# Tuning a minibinder against an N-acetyltransferase domain

We start with a 93-residue minibinder resting its second and fourth helices against an N-acetyltransferase domain-containing protein from Pseudomonadota. Every structure and outcome here is computed, with a prediction rather than an assay deciding each verdict.

Target sequence: MTSSGFDRAPIVETERLRLRAHTAADFEACIPMWNDPIVTRFIGGRAYTAEEVWQRVQRYAGSWALLGHGFWVIEDKISGKLVGEIGIMDAKRDMDPPFGKDRELGWALLPDAHGKGYASEALQATLEWERCVFNAPCLVCMIDPDNVPSIKLAMKFGFTERVRTTYKTVPTIQFERRRA

Starting binder: SRELTGEEAVREAEERARSDEGDAEEEENLAFQILKHGVKSPDPEEAARLLRKAADVLRIFIEKRRGAGDEDDVDQLEQMLRAVQRNLAKYEQ

Backbone model:
Amino acid sequence: MTSSGFDRAPIVETERLRLRAHTAADFEACIPMWNDPIVTRFIGGRAYTAEEVWQRVQRYAGSWALLGHGFWVIEDKISGKLVGEIGIMDAKRDMDPPFGKDRELGWALLPDAHGKGYASEALQATLEWERCVFNAPCLVCMIDPDNVPSIKLAMKFGFTERVRTTYKTVPTIQFERRRA
Amino acid sequence: SRELTGEEAVREAEERARSDEGDAEEEENLAFQILKHGVKSPDPEEAARLLRKAADVLRIFIEKRRGAGDEDDVDQLEQMLRAVQRNLAKYEQ
């Protein structure tokens, strides 16, 4: 049996962004990201330790190796700085209803990257990559009901509300996007 | 602001891949931009033409990187080639 997919995140470039694999060197830039209260407000609601951030970076690389998909670093092409993370995951979430076989999208951007259309640009590129590589019949995501900017972004790209529920006792909305 | 057309995206990627600074990552991106342009084409003949172009470009890059001993880059380009071939098969049935 040959490899079932990419062993690391492939390069995807946009007008202003480069989506690329996480490397060990990204650990240092990820620390302030996952300690930024704006970033973490709807992702755990707390700062993360250096150990937890390192485990996150390892998990991203592991996802590509195991599944042929995962997260990218979102890099600004001019500054070379990490401005966020975006990807396609299978988190095996213990939630009702389950996502099942549908791959899940997630994203988080640093506050300095907000208001510039970077999330939209990155999400468009991610969805185009997915269409070219997997072309799955359905993609999902979950978003806190109070995270209005992320809800608007998801809906802009064709996600529609599936159901309102909880995940680990926190309210969440499950969204779905059907292949056109 | 306006999104780049598929042709503009391919042209920009070609410029970077051919530049003095072009590397395997720029080569991979060029192939992906051609693949994307082909997948989005409403004309099946144009789609197939673009997908064949993407495959041809990838084979050239794979041989270049194999000759240079860049095995990790070869593996990644080969995965992109498989994605192109799966899409092309849709139009050759």

Helix 2 lays F32 against the target's V12, W129 and C132, with salt bridges to target R18 and E128 on either side. Helix 4 follows the target's N-terminal loop around F6 and R8. Each round changes the incumbent, the best design so far. Residues belong to the binder unless marked as the target's.

## Round 1: F32M

I'd call F32M a heavy loser for predicted binding. The model can no longer place the binder with confidence. Methionine is hydrophobic but flexible, and with these neighbours it apparently cannot replace the ring's packing against target V12, W129 and C132.

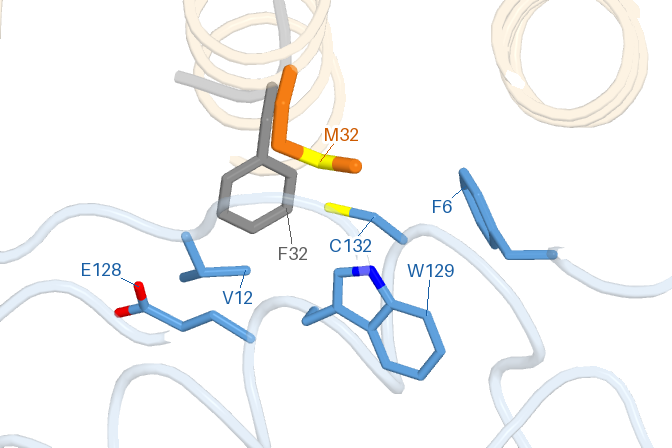
F32M near target V12, W129 and C132, with the old side chain gray, the new one orange and target residues blue. The close-ups each come from a single predicted structure, whose polar contacts are dashed; the text counts only contacts that most of the models share.

## Round 2: K36H + M80S

The computed binding call for K36H + M80S is a large loss. No reliable pose emerges. Histidine is a poor substitute in K36's salt bridge to target E128, and serine lacks the greasy length M80 rests on target F6. Either could be responsible.

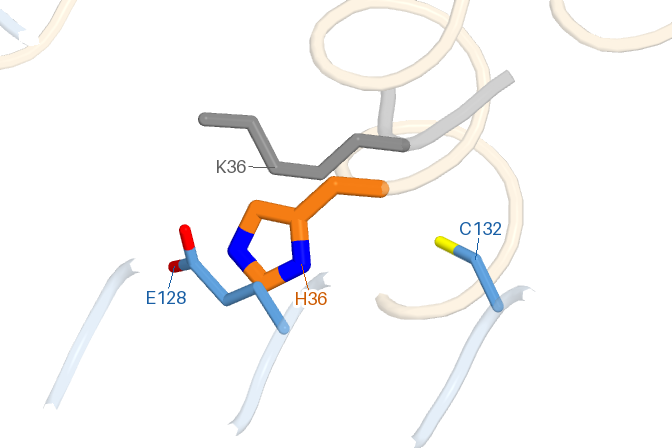
K36H beside target E128 and C132, overlaid on the earlier pose.

## Round 3: K36I

For modelled binding, K36I puts the binder about level with the incumbent. Isoleucine gives up the salt bridge but still touches target E128 and adds target C132. Meanwhile, F32 reaches target E128, and Q79 hydrogen-bonds to the backbone of target S3. The gains may offset the lost charge, and the starting design stays.

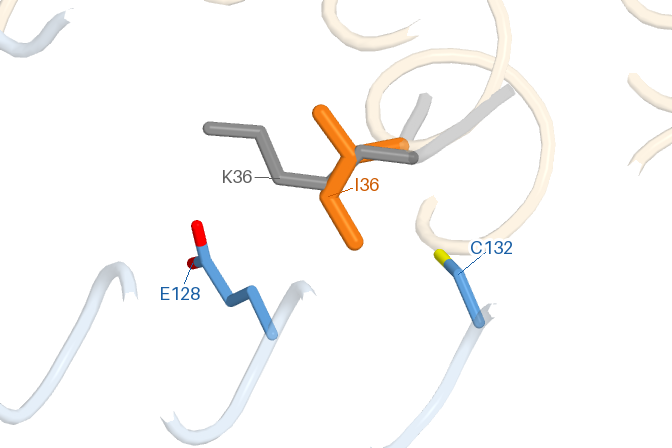
K36I with target E128 and C132.

## Round 4: N29H + F32V + D73W

If we introduce N29H + F32V + D73W, we expect much looser binding. The placement becomes uncertain. N29's hydrogen bond to the backbone of target E13, F32's hydrophobic bulk and D73's salt bridge to target R8 are all at stake, so blame cannot be divided.

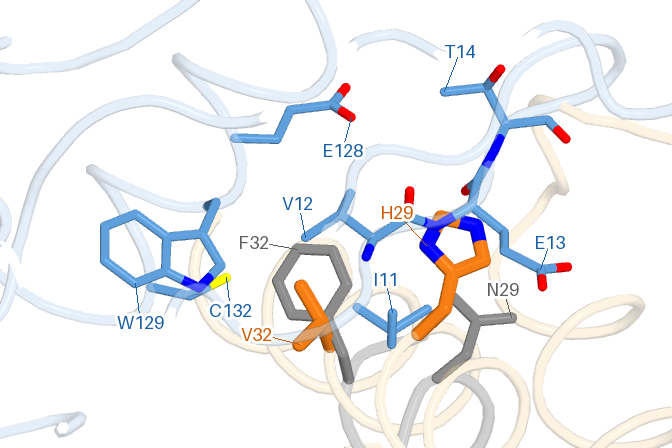
F32V and N29H near target V12, E13 and W129, overlaid on the earlier pose.

## Round 5: E28G + Q76D

Applied to this binder, E28G + Q76D is predicted to be highly detrimental. Neither new residue can be placed reliably. Glycine removes the side chain lying on target P10 and may loosen helix 2, while aspartate cannot donate glutamine's hydrogen bond to the backbone of target R8.

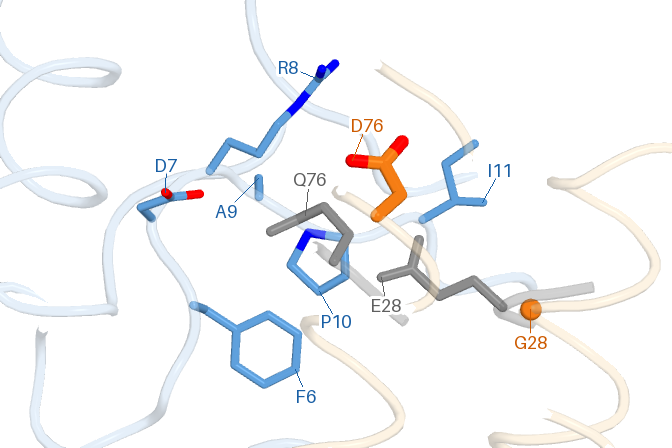
Q76D and E28G along target F6 through I11.

## Round 6: E26M + L35Y

Applied to the incumbent, E26M + L35Y strongly disfavors binding in the model. The pose is left unresolved. Methionine removes a like charge near target E13, but also a salt bridge to target R18. Tyrosine may be too bulky where L35 meets target C132.

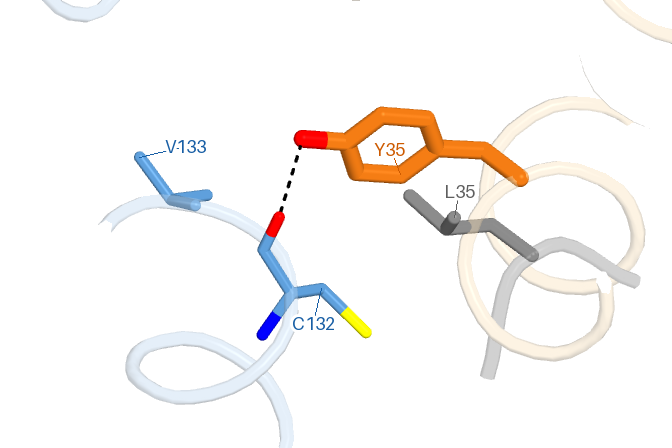
L35Y beside target C132 and V133.

## Round 7: E25I + F32V + V39W

I'd call E25I + F32V + V39W a loser by a wide margin for predicted binding. No dependable complex forms. The changes remove E25's salt bridge to target R18, shrink the side chain facing target W129, and possibly crowd target R131 and C132, where V39 sits.

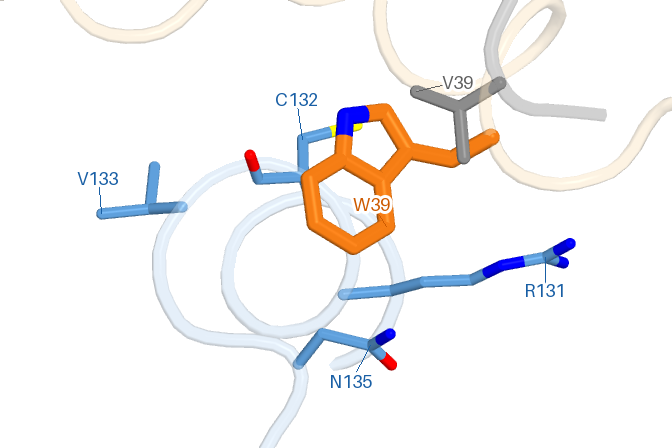
V39W near target R131 and C132, overlaid on the earlier pose.

## Round 8: E21S

The computed binding call for E21S is a gain. Neither side chain at this loop position makes steady target contact. Elsewhere, N29 now touches target I11, and A83 meets target V133. The loop may let the helices settle differently, though the contacts offer no direct explanation. E21S joins the incumbent.

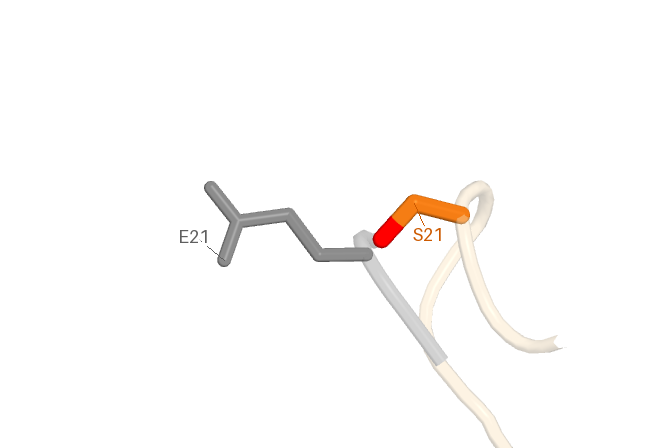
E21S, with no target residue close enough to draw.

## Round 9: R2K + K40E

In terms of predicted binding, R2K + K40E makes the binder far inferior to the incumbent. The model loses its grip on the pose. R2 forms a salt bridge with target E15, and K40 with target E128. Lysine preserves the first charge, whereas glutamate reverses the second, making K40E the likelier, though unproven, culprit.

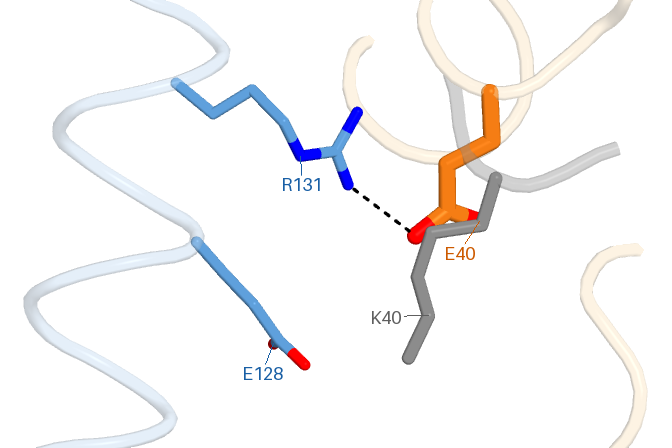
K40E near target E128 and R131.

## Round 10: Q76Y

With Q76Y, we should see much looser modelled binding. No trustworthy pose remains. In the incumbent, Q76 nestles against target F6 and R8 and hydrogen-bonds to the backbone of target D7 and R8. A bulky ring probably cannot reproduce the slim amide's fit along this loop.

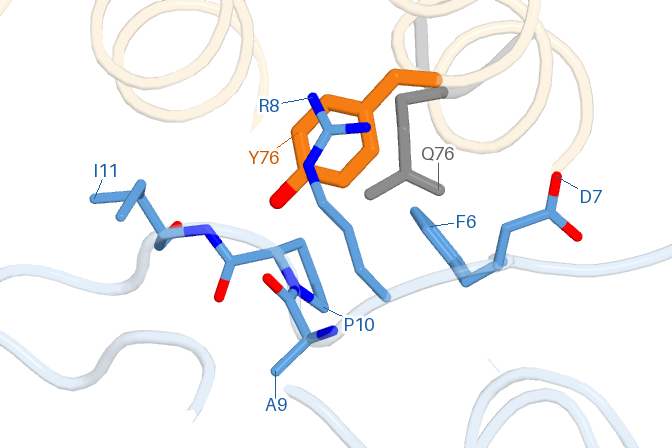
Q76Y along target F6, D7 and R8, overlaid on the earlier pose.

## Round 11: N29S + R86K

N29S + R86K is predicted to be very detrimental to binding. The binder shifts. Serine still touches target E13 but loses the backbone hydrogen bond and the contact with target I11. Position 86 swaps its backbone partner from target V133 to S3. Q79 gains backbone bonds to target D7 and R8, but apparently too little compensates for the losses, which include R16's salt bridge to target E13.

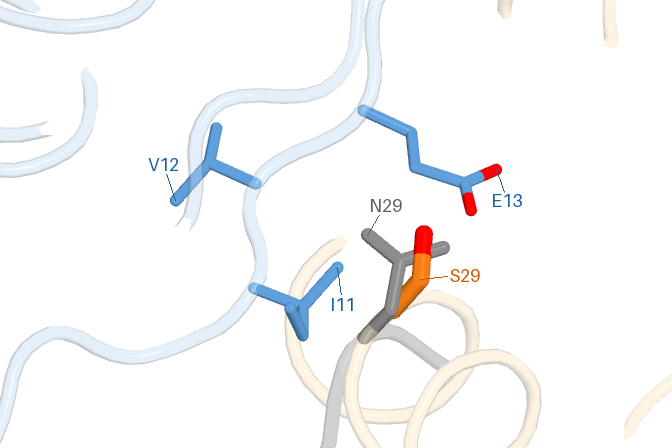
N29S with target I11, V12 and E13.

## Round 12: E3G + D75R

Applied to the incumbent, E3G + D75R favors predicted binding. E3 hydrogen-bonds to target Q124 but lies near negative target E128, whereas glycine merely grazes target E15. On helix 4, arginine turns a like-charge encounter with target D7 into a salt bridge. Relieving repulsion could matter at either site, and both changes are carried forward.

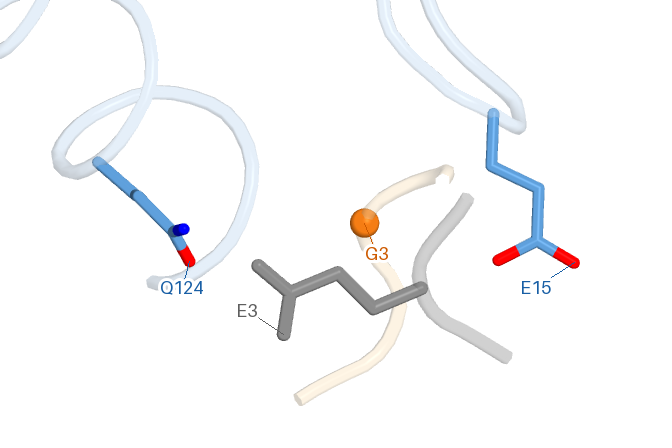
E3G near target E15 and Q124.

## Round 13: L35V + N87T

I'd call L35V + N87T a major loser for modelled binding. The binder has no convincing placement. L35 leans on target C132 and N87 hydrogen-bonds to its backbone, so the shorter, branched replacements may simply fail to reach.

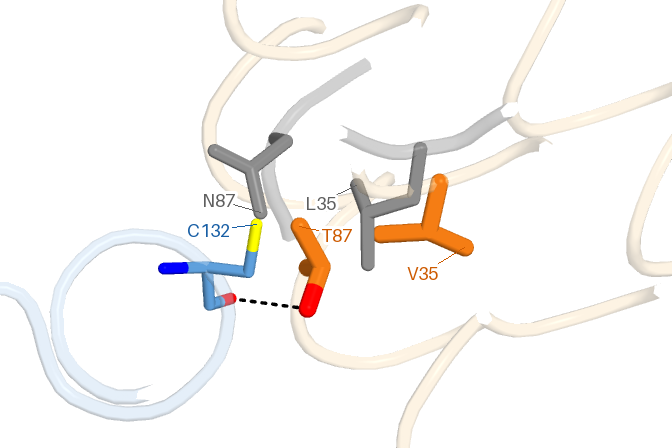
N87T and L35V around target C132.

## Round 14: E28A + F32I

The predicted binding call for E28A + F32I is a steep loss. The complex is again uncertain. Alanine trims the side chain covering target P10, while isoleucine branches close to the helix and may fit poorly against target V12 and W129. Their effects cannot be separated.

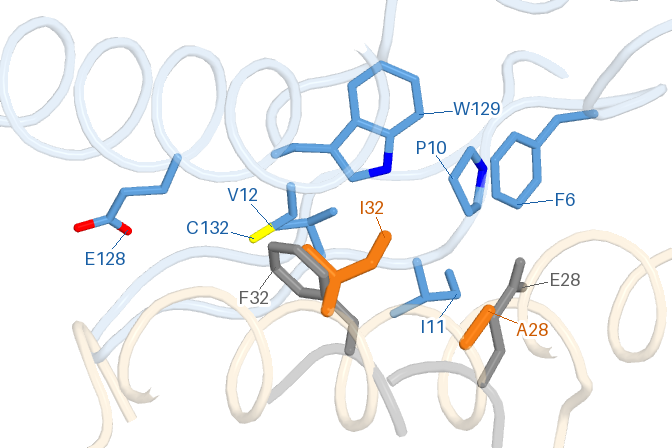
F32I and E28A near target P10, V12 and W129, overlaid on the earlier pose.

## Round 15: K36I

For computed binding, K36I now leaves the binder inferior to the incumbent. As in round 3, it trades the target E128 salt bridge for contact with target C132. This time no gains appear elsewhere, which may explain why the same trade comes out worse.

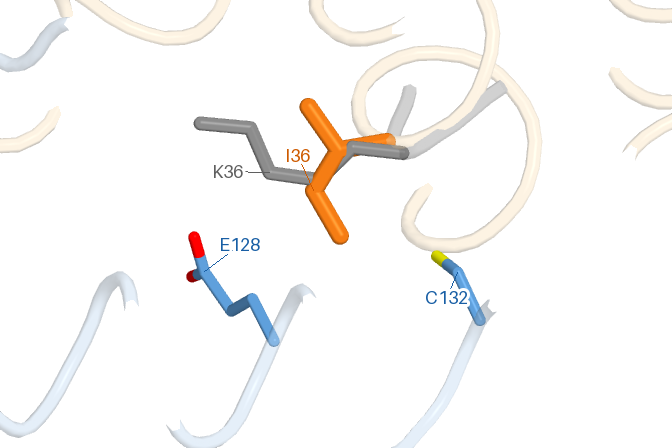
K36I against target E128 and C132.

## Round 16: R2E + R16Y + N29D

If we introduce R2E + R16Y + N29D, we expect far looser binding. E2 gains a salt bridge to target K77, but Y16 abandons the one to target E13. D29 puts a negative charge beside that same glutamate, and both position 29 and Q33 lose their bonds to its backbone. A83 also leaves target V133. The disruption around target E13 plausibly dominates.

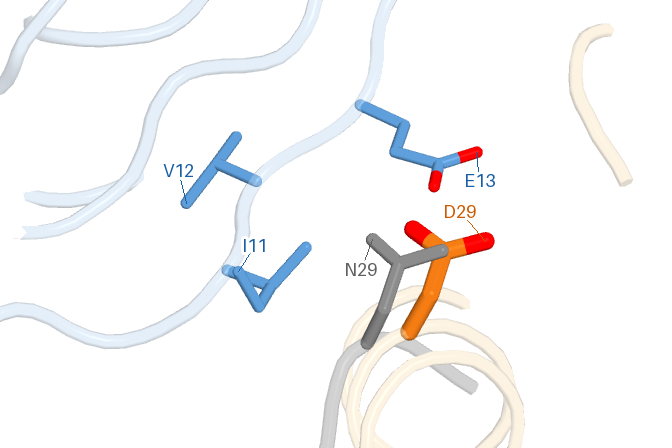
N29D with target I11, V12 and E13.

## Round 17: F32M + K36I + A83V

Applied to this binder, F32M + K36I + A83V is predicted to be beneficial for binding. M32 keeps target V12 and W129 while exchanging target C132 for P10. I36 covers target C132, and V83 touches target F6 as well as V133. N29 now hydrogen-bonds to target E13 itself, and K40 leans on target E128, although Q76 loses its bond to the backbone of target D7.

Alone, F32M fared badly and K36I never helped. Here isoleucine may fill the space methionine vacates while valine adds packing, but no variant isolates A83V. All three are kept.

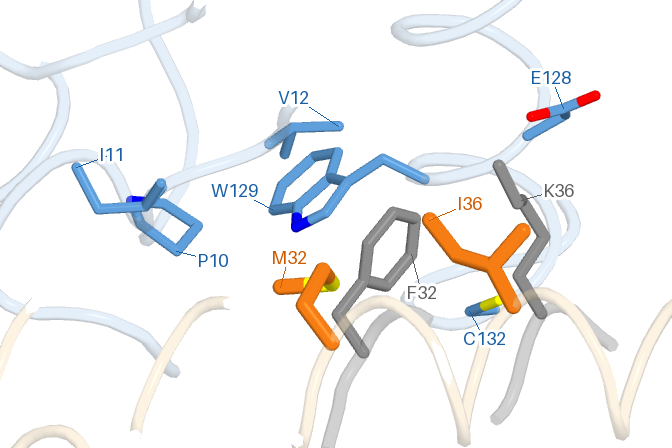
F32M and K36I among target P10, V12, E128, W129 and C132.

## What this target wants

The best design carries E3G + E21S + F32M + K36I + D75R + A83V. It is predicted to bind far better than the start, with a confidently modelled interface.

Final binder: SRGLTGEEAVREAEERARSDSGDAEEEENLAMQILIHGVKSPDPEEAARLLRKAADVLRIFIEKRRGAGDEDDVRQLEQMLRVVQRNLAKYEQ

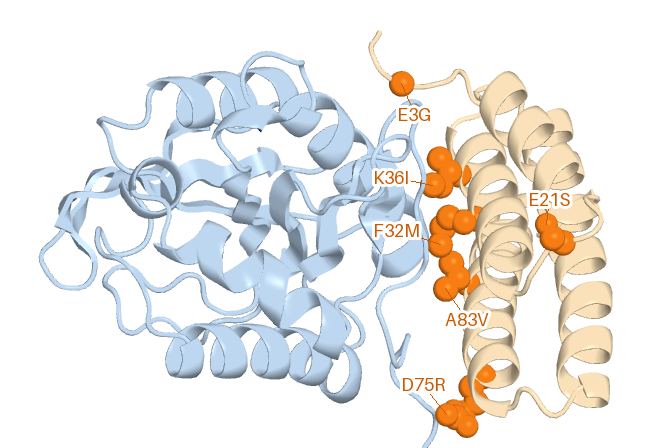
The final complex, with the target pale blue, the binder pale orange and changed side chains as orange spheres.

The predictions favor a hydrophobic centre, with positions 32, 35, 36 and 39 covering the patch around target V12, W129 and C132, and M80 and V83 meeting target F6. Position 32 works as phenylalanine, or as methionine alongside I36 and V83, so these side chains are best chosen together.

Around that centre, the favored designs keep amides: N29 and Q33 at target E13, Q76 along the backbone of target R8, and N87 at the backbone of target C132. They also match charges, with R16, K40 and R75 facing target E13, E128 and D7, and E25 and D73 facing target R18 and R8.

The predictions argue against tyrosine at 76. More tentatively, since these changes came in groups, they discourage acids at 29 and 40, valine or isoleucine at 32, large rings at 35 and 39, and shortening the side chains at 28, 35 and 80.